# Antibody Fv substitutions against a PPPDE domain-containing protein

The target was a PPPDE domain-containing protein from Opisthokonta.

Target sequence: MTSEKVTLYLYDLSRGLAKIYSQQLTGQQFEGIWHTAIVVYGTEYYYASGIQTAIPGQTHHGQPYKTFDMGETFIPKDVFLEFLQDISPRYTEKTYDLFEHNCNNFSNEVSQFLTGKNIPEFITNLPREALNT

Starting antibody, numbered sequentially along each chain: VH: EVQLVESGGGLVQPGGSLRLSCAASGFNSSKFNPSWVRQAPGKGLEWVSVITITGKTNYADSVKGRFTISRHNSKNTLYLQMNSLRAEDTAVYYCARHKLWIKVWGQGTTVTVSS VL: DIVMTQSPSFLSASVGDRVTITCRASQGFYDFNIAWYQQKPGKAPKLLIYALNRLKSGVPSRFSGSGSGTEFTLTISSLQPEDFATYYCQQLDFGLVYTFGQGTKLEIK

Predicted starting complex, target first:
């Protein structure tokens, strides 16, 4: 039985500027504006304008700020691709929402499917009051 | 009721100076990053300057060294000191309130730079 | 600095049409920092959409925003006579620079 490593890539959409400027711009200090992707089967999977794929680390988001080891999966790639197809109606361009249904919700659902683990909680604790003013 | 009201616009000769004011009411402006945005006749919107909650300022390249943004928190008022005015500074100047996105605009005040 | 380019610059359409306005950023590092504004002649701009696709309170549901990477769209699903205006996109740069697209003037046929 073959296992695949599951890695979470974390990107800062503010490119480090939220850490420097968030307090003065919003009145609330936060460390970044987080985007995540799941890397498995040699491919980076993420949600933006629908479900997207890329060569790992080669998206327009640049280099990951940090990576997390999510463990291993014994789920074959073809079963995973069927799962993505089944959830894709919930992860469309139209359904994207920064606060309620974003790339990190997708990454968490994929991580749960592949490994049974949630992504780190700080990634989903978006500073709503500061960003939704 | 949240309002921004600009004043201080007028006709001025090239090389002259004007000071614009923006009076804020219905909220505490010290908790926001007010900006000036201008619009030349028949043209699009151009951001001019911002002052942050902590007092850090920034300017569009076209006005650096000539314009100075400032605020008086106890008067709830934003200012734009405009020096060395040029014909291309002719525009309606809007005061804008935001943390990240501009949700409140003033009505604008007109500056005309003409000989 | 990031340059925001709107297309088309002018758009003529009929009441009831579906209208799409595109905004392209010169760099591809922004996914959510897009706002859209409506401006009628002689009036200040009004915020329509912020944070990519969130409608400001009071904005009709026929307006929607979408996009990712460098390409973003404003859609009006069924054009109404009161939608006659100029539309601007804006991207917030956390480095204290706030760039607008050049605008799209929407005219009714």
């Amino acid at each position: 039985m073959t296992s695949e490593k599951v890695t979470l890539y974390l990107y800062d959409l503010s490119r480090g500027l939220a850490k420097i400027y968030s307090q003065q711009l919003t009145g609330q200090q936060f460390e970044g504006i987080w985007h995540t992707a799941i890397v498995v089967y040699g491919t980076e999977y993420y949600y933006a304008s629908g479900i997207q794929t890329a060569i790992p680390g080669q998206t327009h988001h640049g280099q990951p700020y940090k990576t997390f080891d999510m463990g291993e999966t014994f789920i074959p790639k073809d079963v995973f691709l069927e799962f993505l197809q089944d959830i894709s109606p919930r992860y469309t361009e139209k359904t994207y929402d920064l606060f309620e249904h974003n790339c990190n919700n997708f990454s968490n659902e994929v991580s749960q499917f592949l490994t049974g683990k949630n992504i780190p909680e700080f990634i989903t604790n978006l500073p709503r009051e500061a960003l939704n003013t | 009721e949240v309002q921004l009201v600009e004043s201080g616009g007028g006709l001025v000769q090239p090389g002259g100076s004007l000071r614009l004011s923006c009076a804020a009411s219905g909220f505490n402006s010290s908790k926001f990053n007010p900006s000036w945005v201008r619009q030349a006749p028949g043209k699009g919107l151009e951001w001019v300057s911002v002052i942050t909650i902590t007092g850090k300022t920034n300017y569009a390249d076209s006005v650096k060294g000539r314009f100075t943004i400032s605020r008086h928190n106890s008067k709830n008022t934003l200012y734009l000191q405009m020096n060395s005015l040029r014909a291309e500074d002719t525009a309606v100047y809007y005061c804008a309130r935001h943390k990240l996105w501009i949700k409140v605009w003033g009505q604008g005040t007109t500056v005309t730079v003409s000989s | 600095d990031i340059v925001m380019t709107q297309s088309p610059s002018f758009l003529s359409a009929s009441v009831g049409d579906r209208v799409t306005i595109t905004c392209r950023a010169s760099q591809g590092f922004y996914d959510f920092n897009i706002a859209w504004y409506q401006q009628k002649p002689g009036k200040a701009p009004k915020l329509l959409i912020y944070a990519l696709n969130r409608l400001k309170s009071g904005v009709p549901s026929r307006f929607s925003g979408s996009g990712s990477g460098t390409e973003f769209t404003l859609t009006i699903s069924s054009l109404q006579p009161e939608d006659f205006a100029t539309y601007y996109c804006q991207q917030l740069d956390f480095g204290l620079v706030y760039t607008f697209g050049q605008g799209t003037k929407l005219e009714i046929k």

Every structure described here, and every gain, loss or lack of change in binding, was computed rather than measured.

## 1. Heavy T52A and heavy K56E

In CDR-H2, heavy T52 hydrogen-bonded to target Q24, and heavy K56 lay against target Y21 and Q24. With both replaced, predicted affinity stayed about level, and the parent sequence was kept. Heavy A52 still touched Q24, while heavy E56 made a hydrogen bond to it and lost contact with Y21. One bond to the glutamine may have compensated for the other.

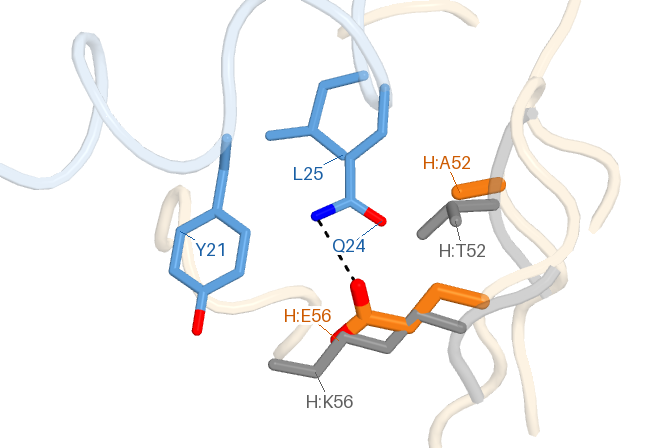
Heavy T52A and K56E beside target Y21, Q24 and L25, with old side chains gray, new ones orange and target residues blue. These views use one predicted model apiece and draw its polar contacts as dashes; the discussion ignores those that don't recur across predictions.

## 2. Heavy N33K and light F29D

Heavy N33 in CDR-H1 touched target L25 and hydrogen-bonded to its backbone, while light F29 in CDR-L1 rested against target R15. Computed binding went down, and the mutant could not be placed reliably. Lysine may have been too long to keep the backbone bond, or aspartate a poor replacement for a ring against arginine, but the two effects were not separated.

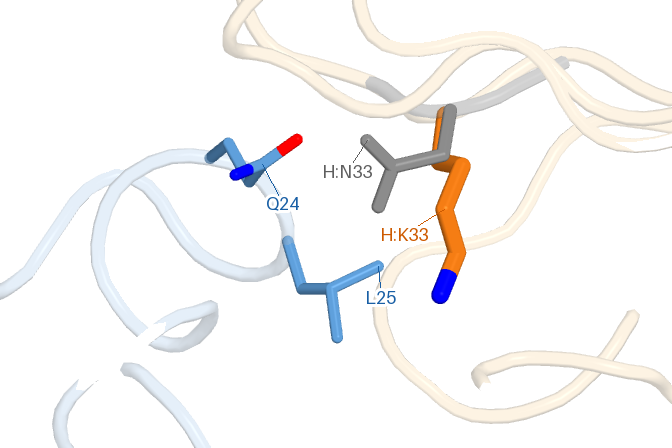
Heavy N33K overlaid on the parent pose, near target Q24 and L25.

## 3. Heavy N33E and heavy K56Q

This mutant again replaced the asparagine bonded to target L25, along with the lysine beside target Y21 and Q24. It came out behind in the prediction, with no dependable pose. Long side chains of either charge at heavy 33 had now accompanied a loss, suggesting a preference for the short, neutral amide, although each mutant carried a second substitution.

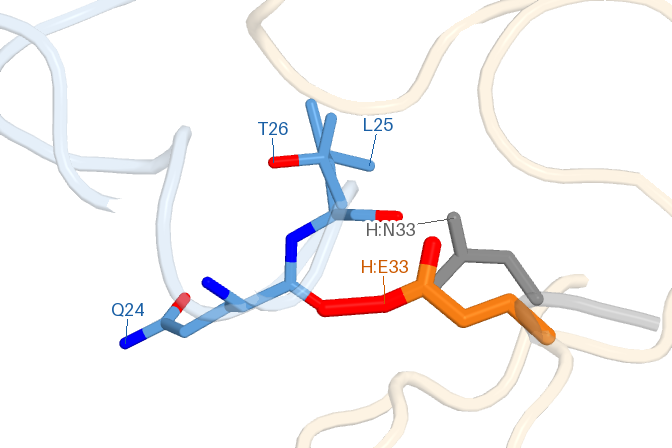
Heavy N33E with target Q24, L25 and T26.

## 4. Heavy L100Y

Heavy L100 in CDR-H3 sat against target T26 and L131. With tyrosine as the only substitution, predicted affinity fell. No trustworthy contacts were available to explain this, but a rigid ring with a polar tip may have fitted poorly into the space occupied by leucine.

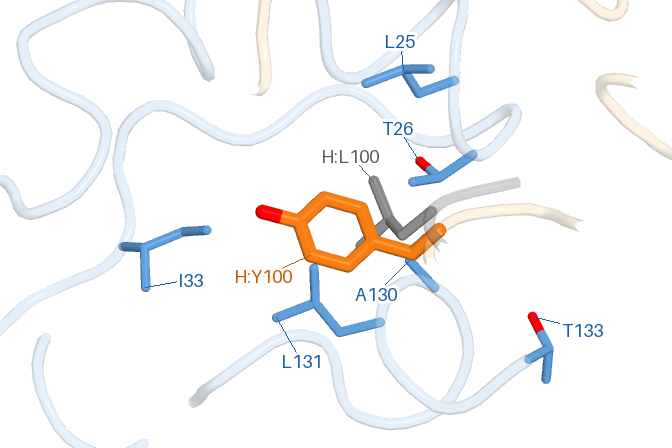
Heavy L100Y among target L25, T26, I33, A130, L131 and T133.

## 5. Light D31Q

Light D31 in CDR-L1 hydrogen-bonded to both H60 and H61 of the target. Computed binding went down with glutamine, and the binding geometry became uncertain. The short carboxylate probably suited the histidine pair in a way that a longer, uncharged amide could not reproduce.

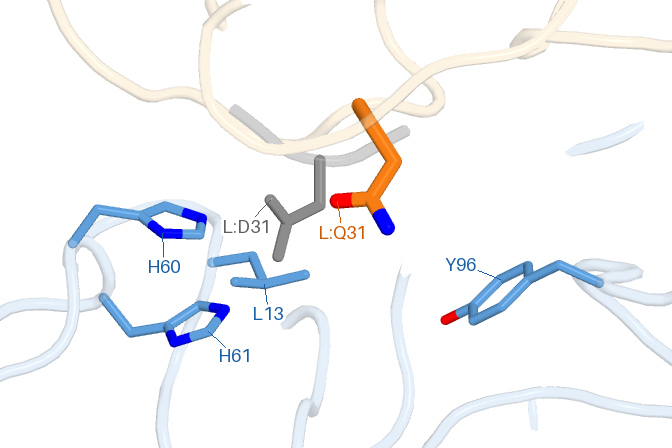
Light D31Q with target L13, H60, H61 and Y96.

## 6. Light Y50N and light R54Y

Light Y50, a framework residue, touched and hydrogen-bonded to target N132. Light R54 in CDR-L2 formed a salt bridge with target D97 and leaned on F99. The prediction put this mutant behind the parent sequence and gave it no reliable placement. Tyrosine could not supply the positive charge for the salt bridge, and asparagine may have been too short to reach N132. Either could account for the loss.

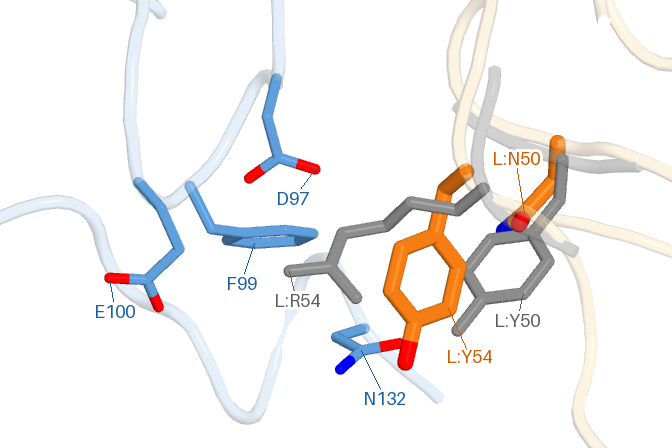
Light Y50N and R54Y overlaid on the parent pose, with target D97, F99, E100 and N132.

## 7. Light F29Q and light R54D

These substitutions removed the ring beside target R15 and reversed the charge facing target D97. Predicted affinity fell, leaving no clear picture of the complex. Repulsion between the two aspartates was a plausible cause, though the missing phenylalanine may also have mattered.

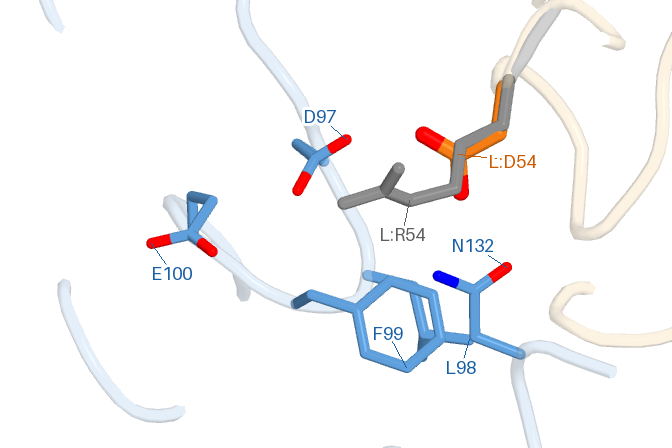
Light R54D superimposed on the parent pose, near target D97, L98, F99, E100 and N132.

## 8. Heavy T52D and heavy L100Q

Aspartate replaced the threonine bonded to target Q24, and glutamine replaced the leucine against target T26 and L131. The pair came out behind in the prediction, and its contacts could not be established. A polar amide may have been a poor neighbor for the nonpolar L131. Alanine had been tolerated at heavy 52 in mutant 1, but a charge there could have carried its own cost.

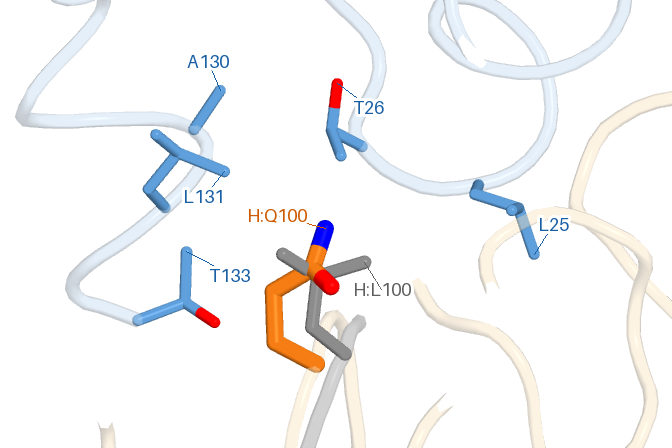
Heavy L100Q overlaid on the parent pose, with target L25, T26, A130, L131 and T133.

## 9. Heavy K103G and light L96I

Heavy K103 in CDR-H3 touched target T133 and hydrogen-bonded to its backbone, while light L96 in CDR-L3 lay against target L25. Predicted affinity rose, and both substitutions entered the parent sequence.

Light I96 now met target Y21, and heavy G103 made no lasting contact. Light Y50 gained contact with target T133, while heavy K99 lost its packing against T26 and T133. Light R54 was also no longer close to the like-charged target R128, although that had happened in mutant 1 without benefit. Isoleucine may have fitted the target helix better, or glycine may have let CDR-H3 relax. The contacts did not settle which mattered.

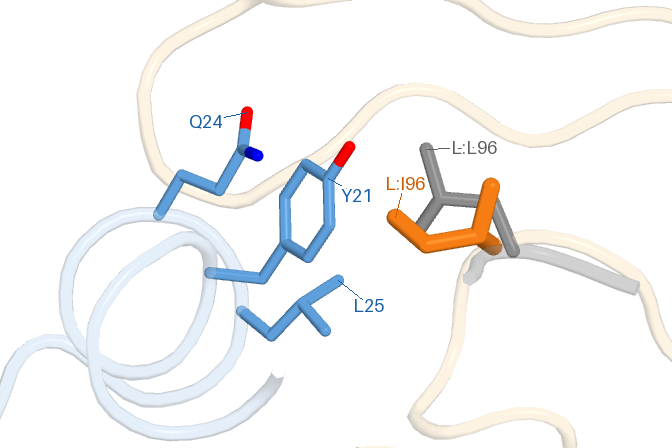
Light L96I beside target Y21, Q24 and L25.

## 10. Heavy L100E and light R54F

In the new parent sequence, heavy L100 touched target L131, and light R54 still paired with target D97 beside F99. Computed binding went down sharply, with no credible pose. The mutant put a charge next to a hydrophobic residue and removed a salt-bridge partner, and those costs may have added together. Every replacement of light R54 had accompanied a loss, though none was tested alone.

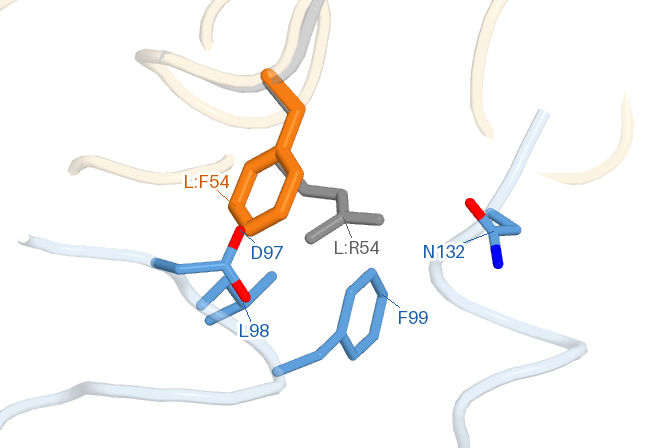
Light R54F superimposed on the parent pose, with target D97, L98, F99 and N132.

## 11. Heavy L100M and light G95S

The leucine against target L131 became methionine, and light G95 in CDR-L3, which only grazed target L25, became serine. This mutant came out ahead in the prediction and became the parent sequence.

Heavy M100 kept the L131 contact, and light S95 just brushed target L17 and Y21. Flexible, nonpolar methionine plausibly suited this site better than tyrosine, glutamine or glutamate had, while serine may have steadied its loop. Such small contact changes did not clearly explain the gain or assign it to either substitution.

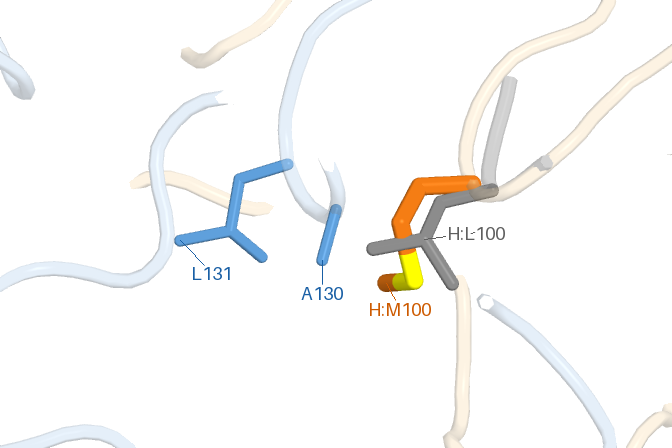
Heavy L100M next to target A130 and L131.

## 12. Light L92W

Light L92 in CDR-L3 had no persistent contact with the target. With tryptophan there, predicted affinity rose by a wide margin, and the substitution was carried forward.

Light W92 reached target L131, which heavy M100 no longer touched. Neighboring light D93 regained the salt bridge to target R15 seen in the starting design, while light Q27 lost a hydrogen bond to R15 and light F32 lost contact with target L13. The large indole probably filled space that leucine had left open and covered more hydrophobic surface. As the only substitution, it could be credited with the gain.

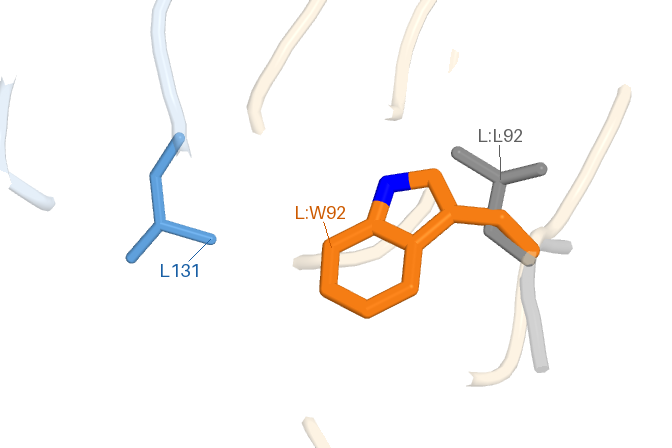
Light L92W with target L131.

## 13. Light G28A and light D31Q

In CDR-L1, light G28 made only a glancing contact with target H60, whereas light D31 lay against H60 and hydrogen-bonded to it and H61. The mutant came out far behind in the prediction, and its pose was unresolved. Together with mutant 5, this pointed to the loss of aspartate at the histidines, although alanine may also have strained the loop.

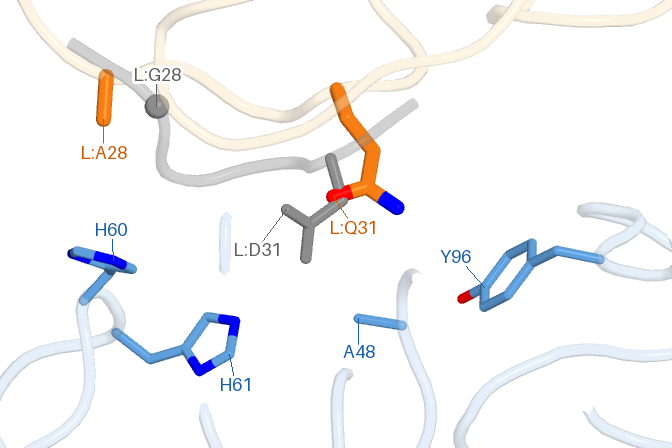
Light G28A and D31Q near target A48, H60, H61 and Y96.

## 14. Light F32D

Light F32 in CDR-L1 nestled against target I33 and L98. Predicted affinity fell steeply with aspartate, and no reliable complex emerged. The likely reason was that a small, charged side chain both gave up the ring's packing and was costly to bury against these aliphatic residues.

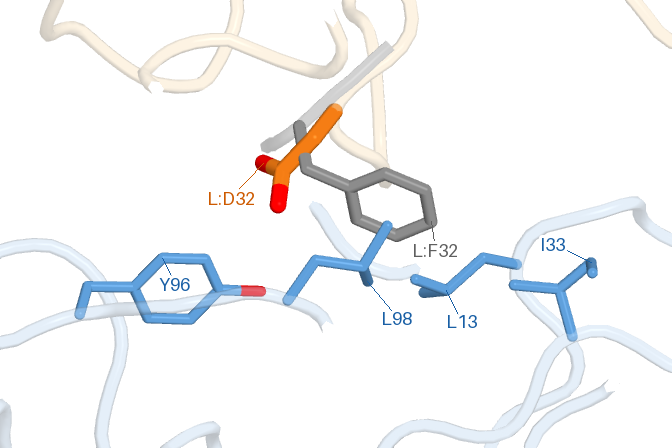
Light F32D overlaid on the parent pose, among target L13, I33, Y96 and L98.

## The final design and what the predictions favored

Mutant 12 was the best design, with predicted binding far above that of the start. It carried heavy L100M and K103G together with light L92W, G95S and L96I.

Final sequences: VH: EVQLVESGGGLVQPGGSLRLSCAASGFNSSKFNPSWVRQAPGKGLEWVSVITITGKTNYADSVKGRFTISRHNSKNTLYLQMNSLRAEDTAVYYCARHKMWIGVWGQGTTVTVSS VL: DIVMTQSPSFLSASVGDRVTITCRASQGFYDFNIAWYQQKPGKAPKLLIYALNRLKSGVPSRFSGSGSGTEFTLTISSLQPEDFATYYCQQWDFSIVYTFGQGTKLEIK

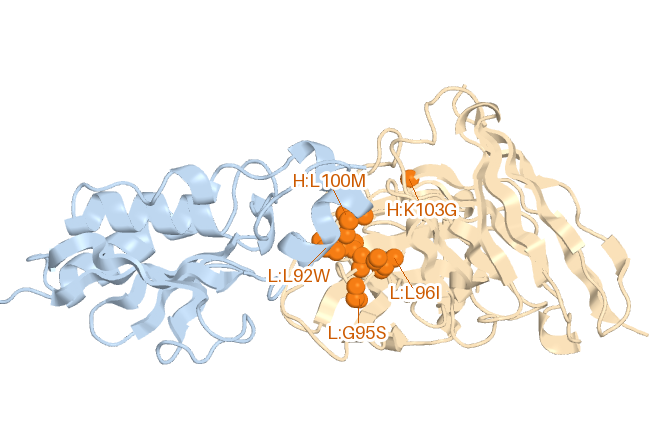
The whole final complex, with the target pale blue, the antibody pale orange and side chains that differ from the start as orange spheres.

The predictions favored broad hydrophobic coverage, mostly from the light chain. The clearest evidence was for tryptophan at light 92 against target L131 and phenylalanine at light 32 against target I33 and L98. Light F94, never varied, lay along the target surface from S14 to I33, and light I96 met target Y21 and L25. Heavy 100, which ended beside target T26, did best with a nonpolar, nonaromatic side chain.

Around that core, the predictions favored matched polar partners, most directly aspartate at light 31 for target H60 and H61. Paired substitutions gave weaker support for arginine at light 54 facing target D97, tyrosine at light 50 beside target N132, and asparagine at heavy 33 on the backbone of target L25. The salt bridge from light D93 to target R15 went untested. Heavy 52 and 56, near target Q24, allowed some variation.

The substitutions to avoid, on this computed evidence, were those that put a charge at light 32, a polar or aromatic side chain at heavy 100, glutamine at light 31 or a long charged residue at heavy 33, and those that removed the positive charge at light 54.